# Shaping a nanobody against a TIGR04076 family protein

The target is a small TIGR04076 family protein from Bacillota, or possibly one domain of it.

Target sequence: MADIMITAKEVKGHCAAGLKAGDKVVLRGATISLQESDAVCSFAFANLYPAVFAARLGKDLKELGLTTRTVQCIDPGPPYSEGGTVLFEVKII

The site spans strands bearing M5, K9, K24, V26, E89 and K91, and loops bearing A21, R28 and D38. The binder is a nanobody, numbered sequentially along its chain rather than by an antibody scheme.

Starting binder: QVQLQESGGGLVQAGGSLRLSCAASGSDERMLNDDWDRQAPGKQRELVATIDSRGKTFYADSVKGRFTISRDNAKNTVYLQMNSLKPEDTAVYYCNANFEDSDGTTRSYWGQGTQVTVSS

No binder here has been made or tested; structures and outcomes alike are computed. Each candidate swaps residues in the working design, the best binder so far.

## CDR1 and CDR3 around the target's K9

The first candidate combines N33Q, F58W and N98P. Binder N33 hydrogen-bonds to target K24, F58 rests on target M5 and I93, and N98 hydrogen-bonds to the target's K9 backbone. Basically, the trio pushes predicted binding sharply downward. No reliable pose emerges. Proline may distort CDR3, but any of the swaps could be responsible.

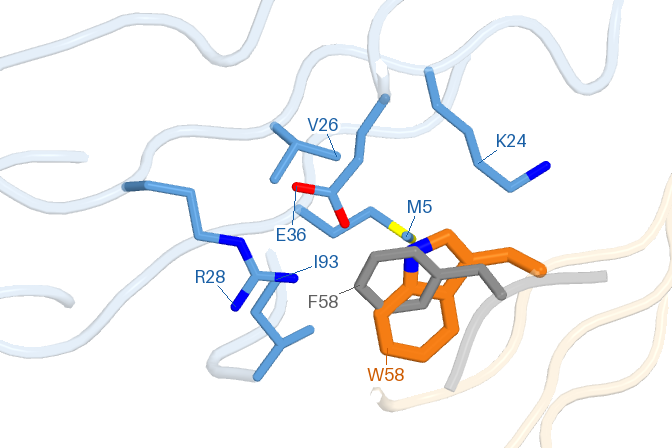
F58W near target M5, V26 and I93, with the old side chain gray, the new orange and target residues blue. The close-ups each come from a single predicted structure, whose polar contacts are dashed; a bond that most other predictions lack is treated as absent in the text.

Next come E29F, at a position without steady contact, and N98L, replacing that partner of target K9. The pair on the target: probable large improvement, and it becomes the working design. L98 packs against target K9 and A21, and binder L32 also reaches A21. Leucine plausibly suits the nonpolar surface of alanine and the lysine stem. F29 makes no steady contact, though an indirect contribution remains possible.

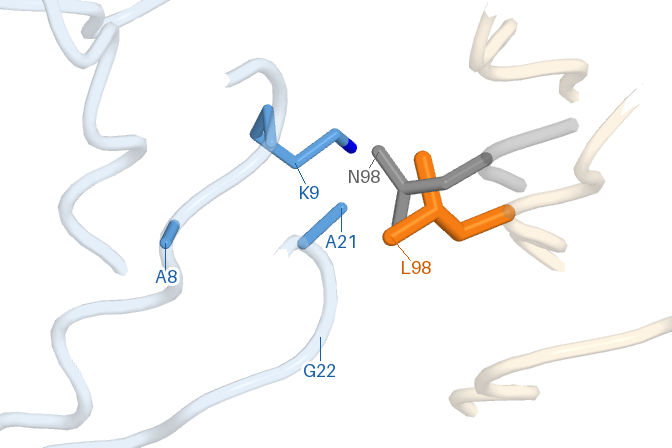
N98L beside target K9 and A21.

N33Y, D35W and T106Y replace a hydrogen bond to the target's G22 backbone, a salt bridge to its K91 and a hydrogen bond to its K9 backbone. The mutations severely compromise predicted affinity. The binder finds no convincing placement, perhaps because the rings collectively disrupt a closely fitted polar surface.

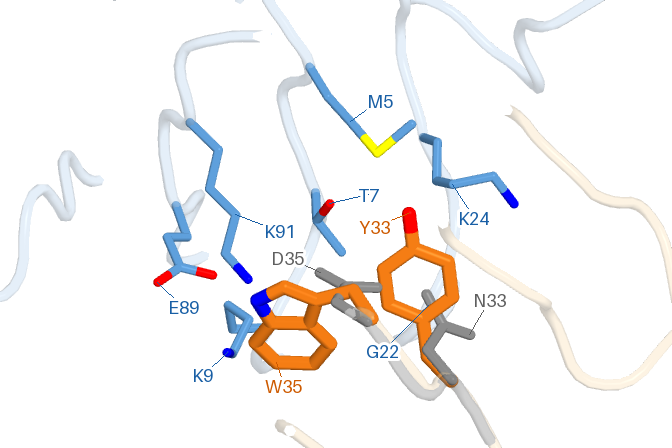
N33Y and D35W overlaid on the earlier pose, near target G22, K24 and K91.

L32W, Y59D and L98D alter both leucines touching target A21, plus a residue whose backbone bonds to target R28. Against the target, this form is predicted to perform far worse than the working design. Its pose is uncertain; putting charge on a nonpolar patch is one possible cost.

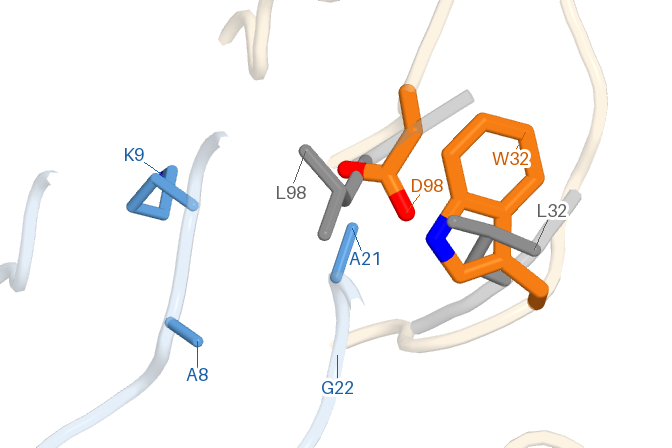
L98D and L32W overlaid on the earlier pose, near target K9 and A21.

L98D returns with N96E and T106I. Binder L98 packs on target K9 and A21, while N96 hydrogen-bonds to target K91 and T106 to the target's K9 backbone. Carrying these swaps, the binder is expected to bind far worse. Again no dependable pose appears, so adding acids near lysines seems insufficient in itself.

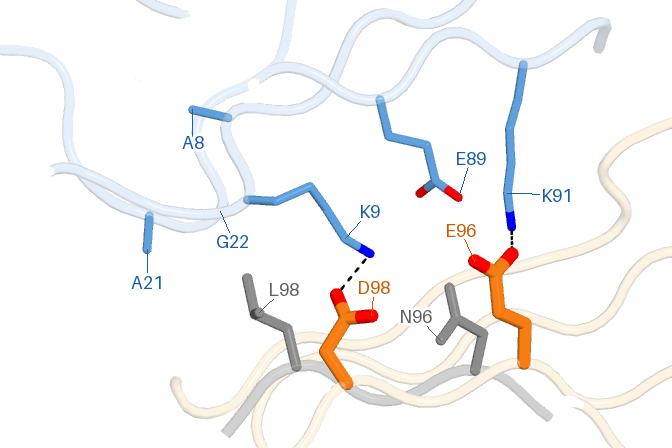
N96E and L98D near target K9, E89 and K91.

D35E lengthens the acid paired with target K91, and S108E replaces a serine hydrogen-bonded to target K9. Basically, these swaps drive modelled binding steeply downward. Both glutamates form salt bridges, but binder L32 leaves target A21 and N33 loses its bond to target G22. The longer side chains may nudge the binder out of position.

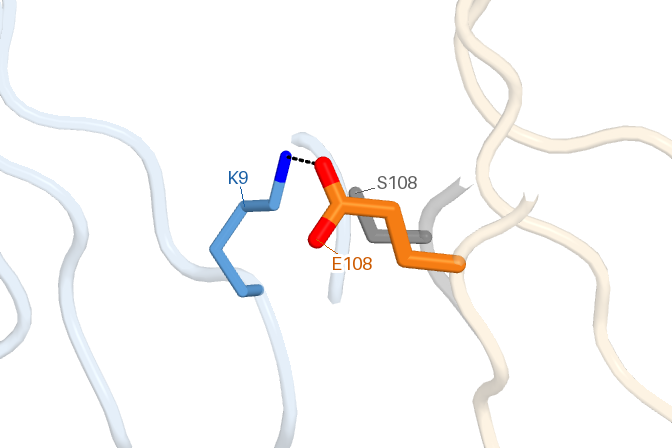
S108E beside target K9.

## The target's A21 and its flanking lysines

L32Y and R54G change the leucine on target A21 and an arginine salt-bridged to target D38. The pair on the target: probable major impairment. Neither new residue holds a contact, and binder D52 loses its salt bridge to target K24. Tyrosine may fit poorly or glycine may loosen CDR2; the effects cannot be separated.

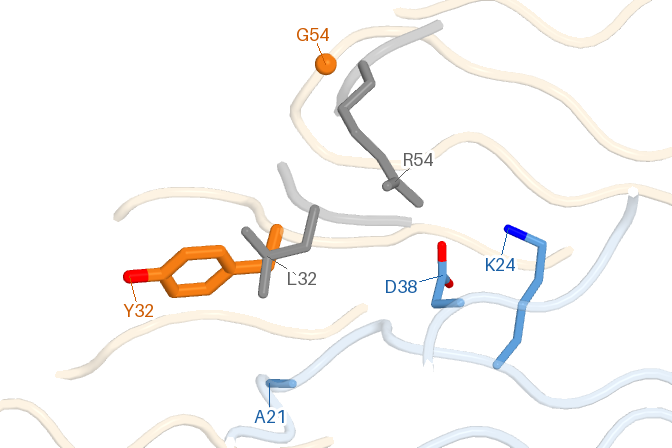
R54G and L32Y with target A21, K24 and D38.

N33L and N96H replace asparagines that hydrogen-bond to the target's G22 backbone and K91, respectively. The mutations badly compromise computed affinity. L33 moves onto target T7 and H96 keeps the K91 bond, while binder S108 loses its bond to target K9. Histidine's ring may be awkward here, although it is not tested alone.

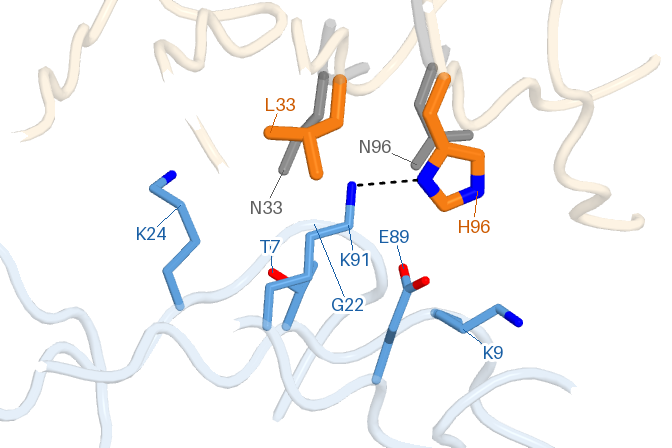
N33L and N96H near target T7, G22 and K91.

Another candidate brings T50S, T105D and S108D. Binder T50 only grazes target M5 and K24, T105 has no steady partner, and S108 hydrogen-bonds to target K9. Against the target, this form is predicted to outperform the working design, and all three swaps carry forward. D108 packs against K9 and forms a salt bridge with it, despite the target's nearby E89. Contacts at 50 and 105 are unchanged, making D108 the likeliest contributor. Glutamate also bridged to K9 in a poorer candidate, so length or the accompanying swaps probably matter.

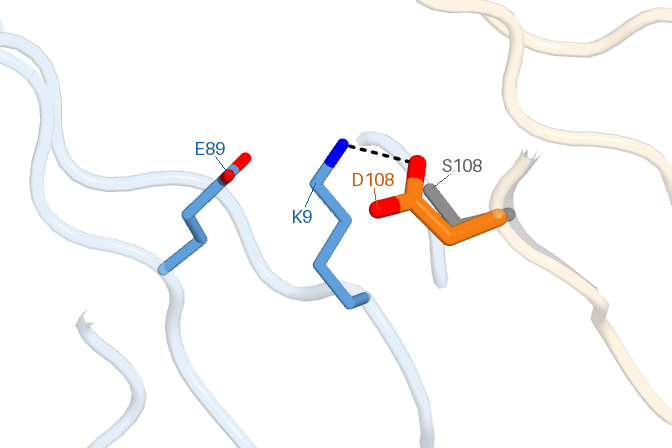
S108D with target K9 and E89.

L32V alone shortens the side chain on target A21. Carrying it, the binder is predicted to bind like the working design, which stays unchanged. Valine still reaches A21, suggesting that a smaller aliphatic group suffices.

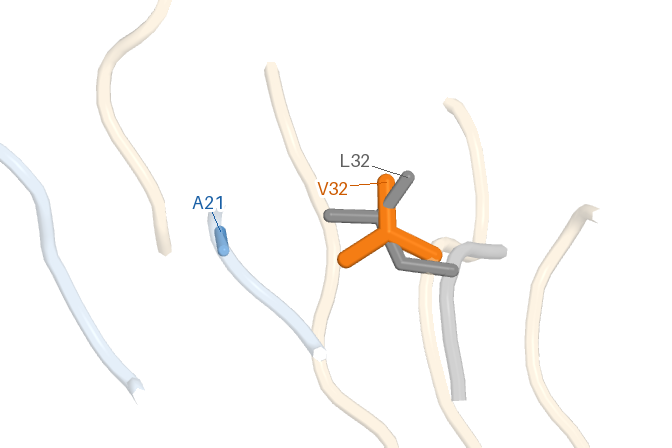
L32V beside target A21.

## Acids and CDR3 at the target's K9 and K91

D35N and D108T neutralize the acids bridging to target K91 and K9. Basically, this pair sends predicted binding far downward. No trustworthy pose remains, consistent with at least one of those charges helping to anchor the binder.

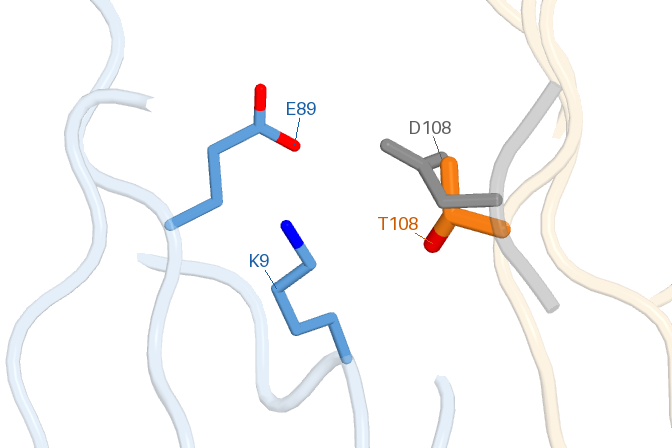
D108T near target K9 and E89.

N96Q and T106I alter an asparagine bonded to both of those lysines and a threonine that touches target A21 and bonds to the target's K9 backbone. The pair on the target: probable severe impairment. Q96 trades K9 for target E89, while I106 keeps A21 but lacks the hydrogen-bonding hydroxyl. Losing both bonds to K9 plausibly explains the drop.

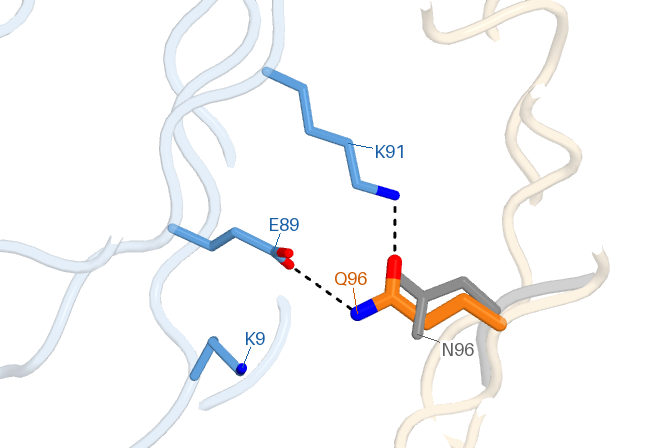
N96Q among target K9, E89 and K91.

D52A removes an acid paired with target K24, and L98I reshapes the residue on target K9 and A21. The mutations greatly compromise expected affinity. With no settled pose, the cause could be the lost charge, isoleucine's branching near the backbone, or both.

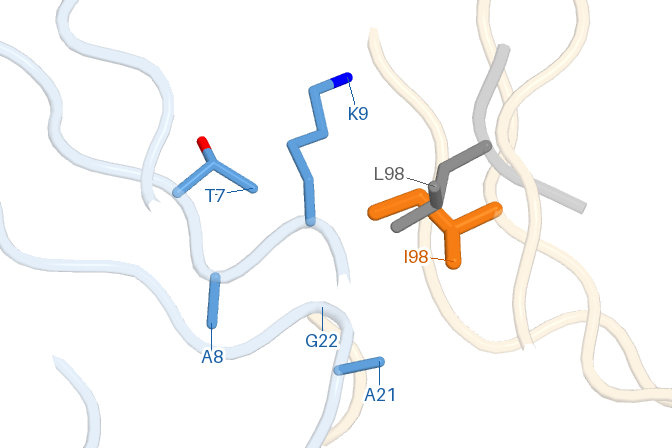
L98I near target K9 and A21.

## The surface around the target's M5 and K24

F58I replaces a ring spread across target M5, V26, R28, E36 and I93. Against the target, the F58I form is predicted to perform better than the working design, and takes its place. I58 packs on target M5, K24 and V26, and binder N33 regains its bond to K24. As a lone swap, it earns the credit: a compact, branched side chain apparently fits better despite touching less of the target.

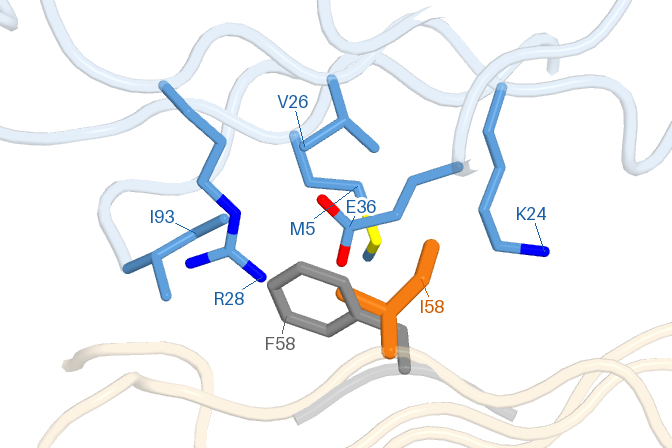
F58I with target M5, K24, V26 and I93.

D35E, I58M and D108E change that isoleucine and the acids paired with target K91 and K9. Carrying them, the binder is modelled to bind much worse. Both salt bridges survive, but E108 no longer packs on K9, and M58 leaves target K24 and V26 for I93. Glutamates at 35 and 108 again accompany a large loss, suggesting that reach matters alongside charge.

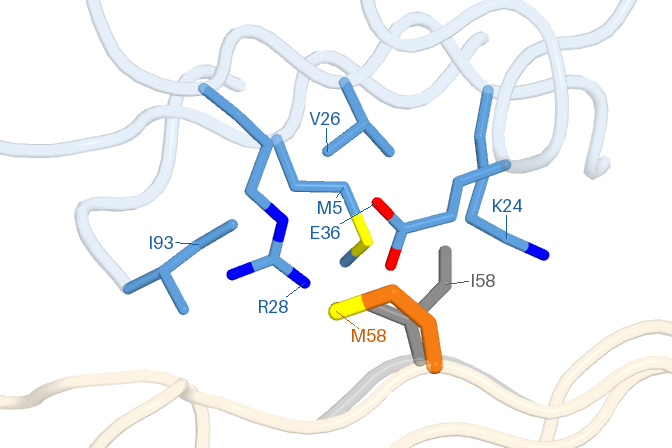
I58M near target M5, V26 and I93.

N33F replaces the asparagine hydrogen-bonded to target G22 and K24. Basically, it pushes predicted binding nowhere, and is not kept. The ring packs on target T7, G22 and K24, while binder D35 gains a salt bridge to K24, perhaps offsetting the lost bonds. Bulk at 33 is therefore unlikely to explain the earlier losses by itself.

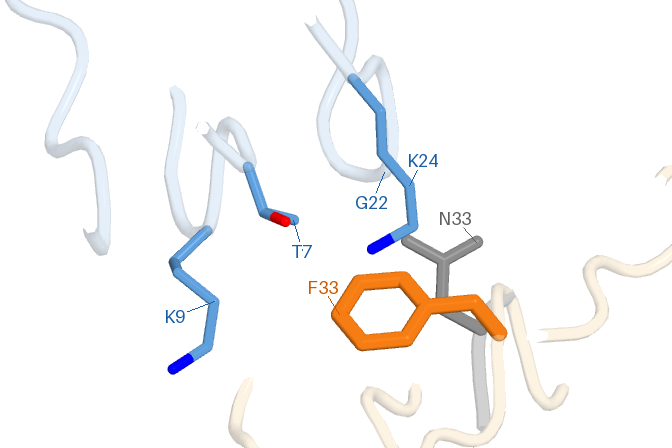
N33F beside target T7, G22 and K24.

N33D, R54M and Y59F change that same asparagine, the arginine paired with target D38, and the tyrosine whose backbone bonds to target R28. The trio on the target: probable wash, so the working design stands. D33 bridges to target K24, M54 has no steady contact, and F59 keeps the backbone bond. One salt bridge may compensate for the other.

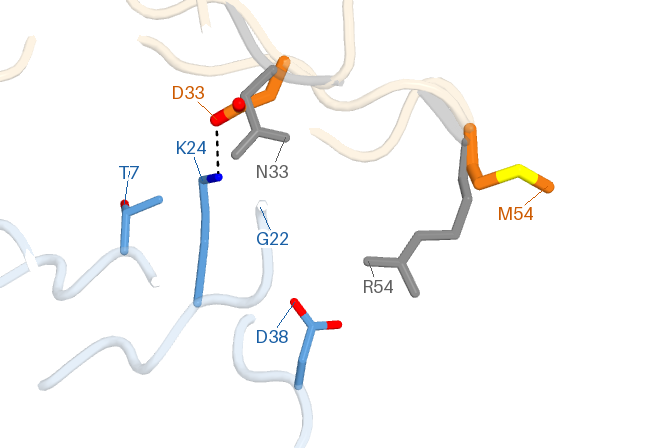
N33D and R54M with target K24 and D38.

## The interface as a whole

The best design carries E29F, T50S, F58I, N98L, T105D and S108D. It is predicted to bind far better than the starting nanobody, with a confidently modelled interface.

Final binder: QVQLQESGGGLVQAGGSLRLSCAASGSDFRMLNDDWDRQAPGKQRELVASIDSRGKTIYADSVKGRFTISRDNAKNTVYLQMNSLKPEDTAVYYCNALFEDSDGDTRDYWGQGTQVTVSS

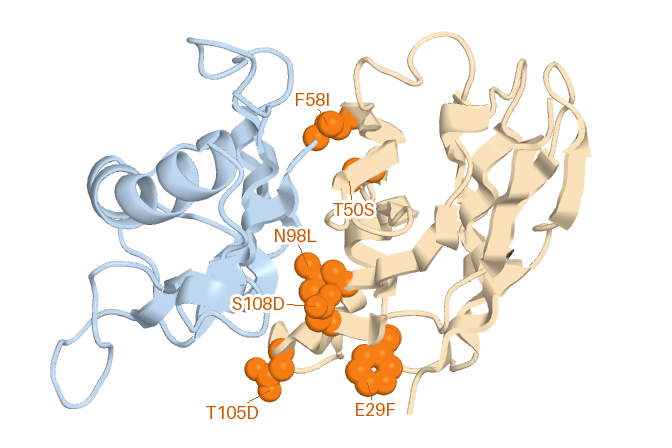
The final complex, with the target pale blue, the binder pale orange and side chains differing from the start as orange spheres.

The predictions favor short acids and small polar groups facing the target's lysines: binder D35 and D37 at K91, D108 at K9, N96 between the two, and T106 on K9's backbone. They favor aliphatic packing alongside, with leucine at 98 and leucine or valine at 32 against target A21, and isoleucine at 58 on target M5 and V26. Binder L47's backbone bond to target I92 and the salt bridges from K56 to target D38 and D61 to target R28 also appear in the model, though they are never tested directly. Position 33 accepts varied chemistry.

The predictions discourage lengthening or neutralizing the acids at 35 and 108, enlarging 96, removing the hydroxyl at 106, placing rings at 32 and replacing L98. Those warnings come from combined swaps, so each individual position remains less certain than the overall pattern.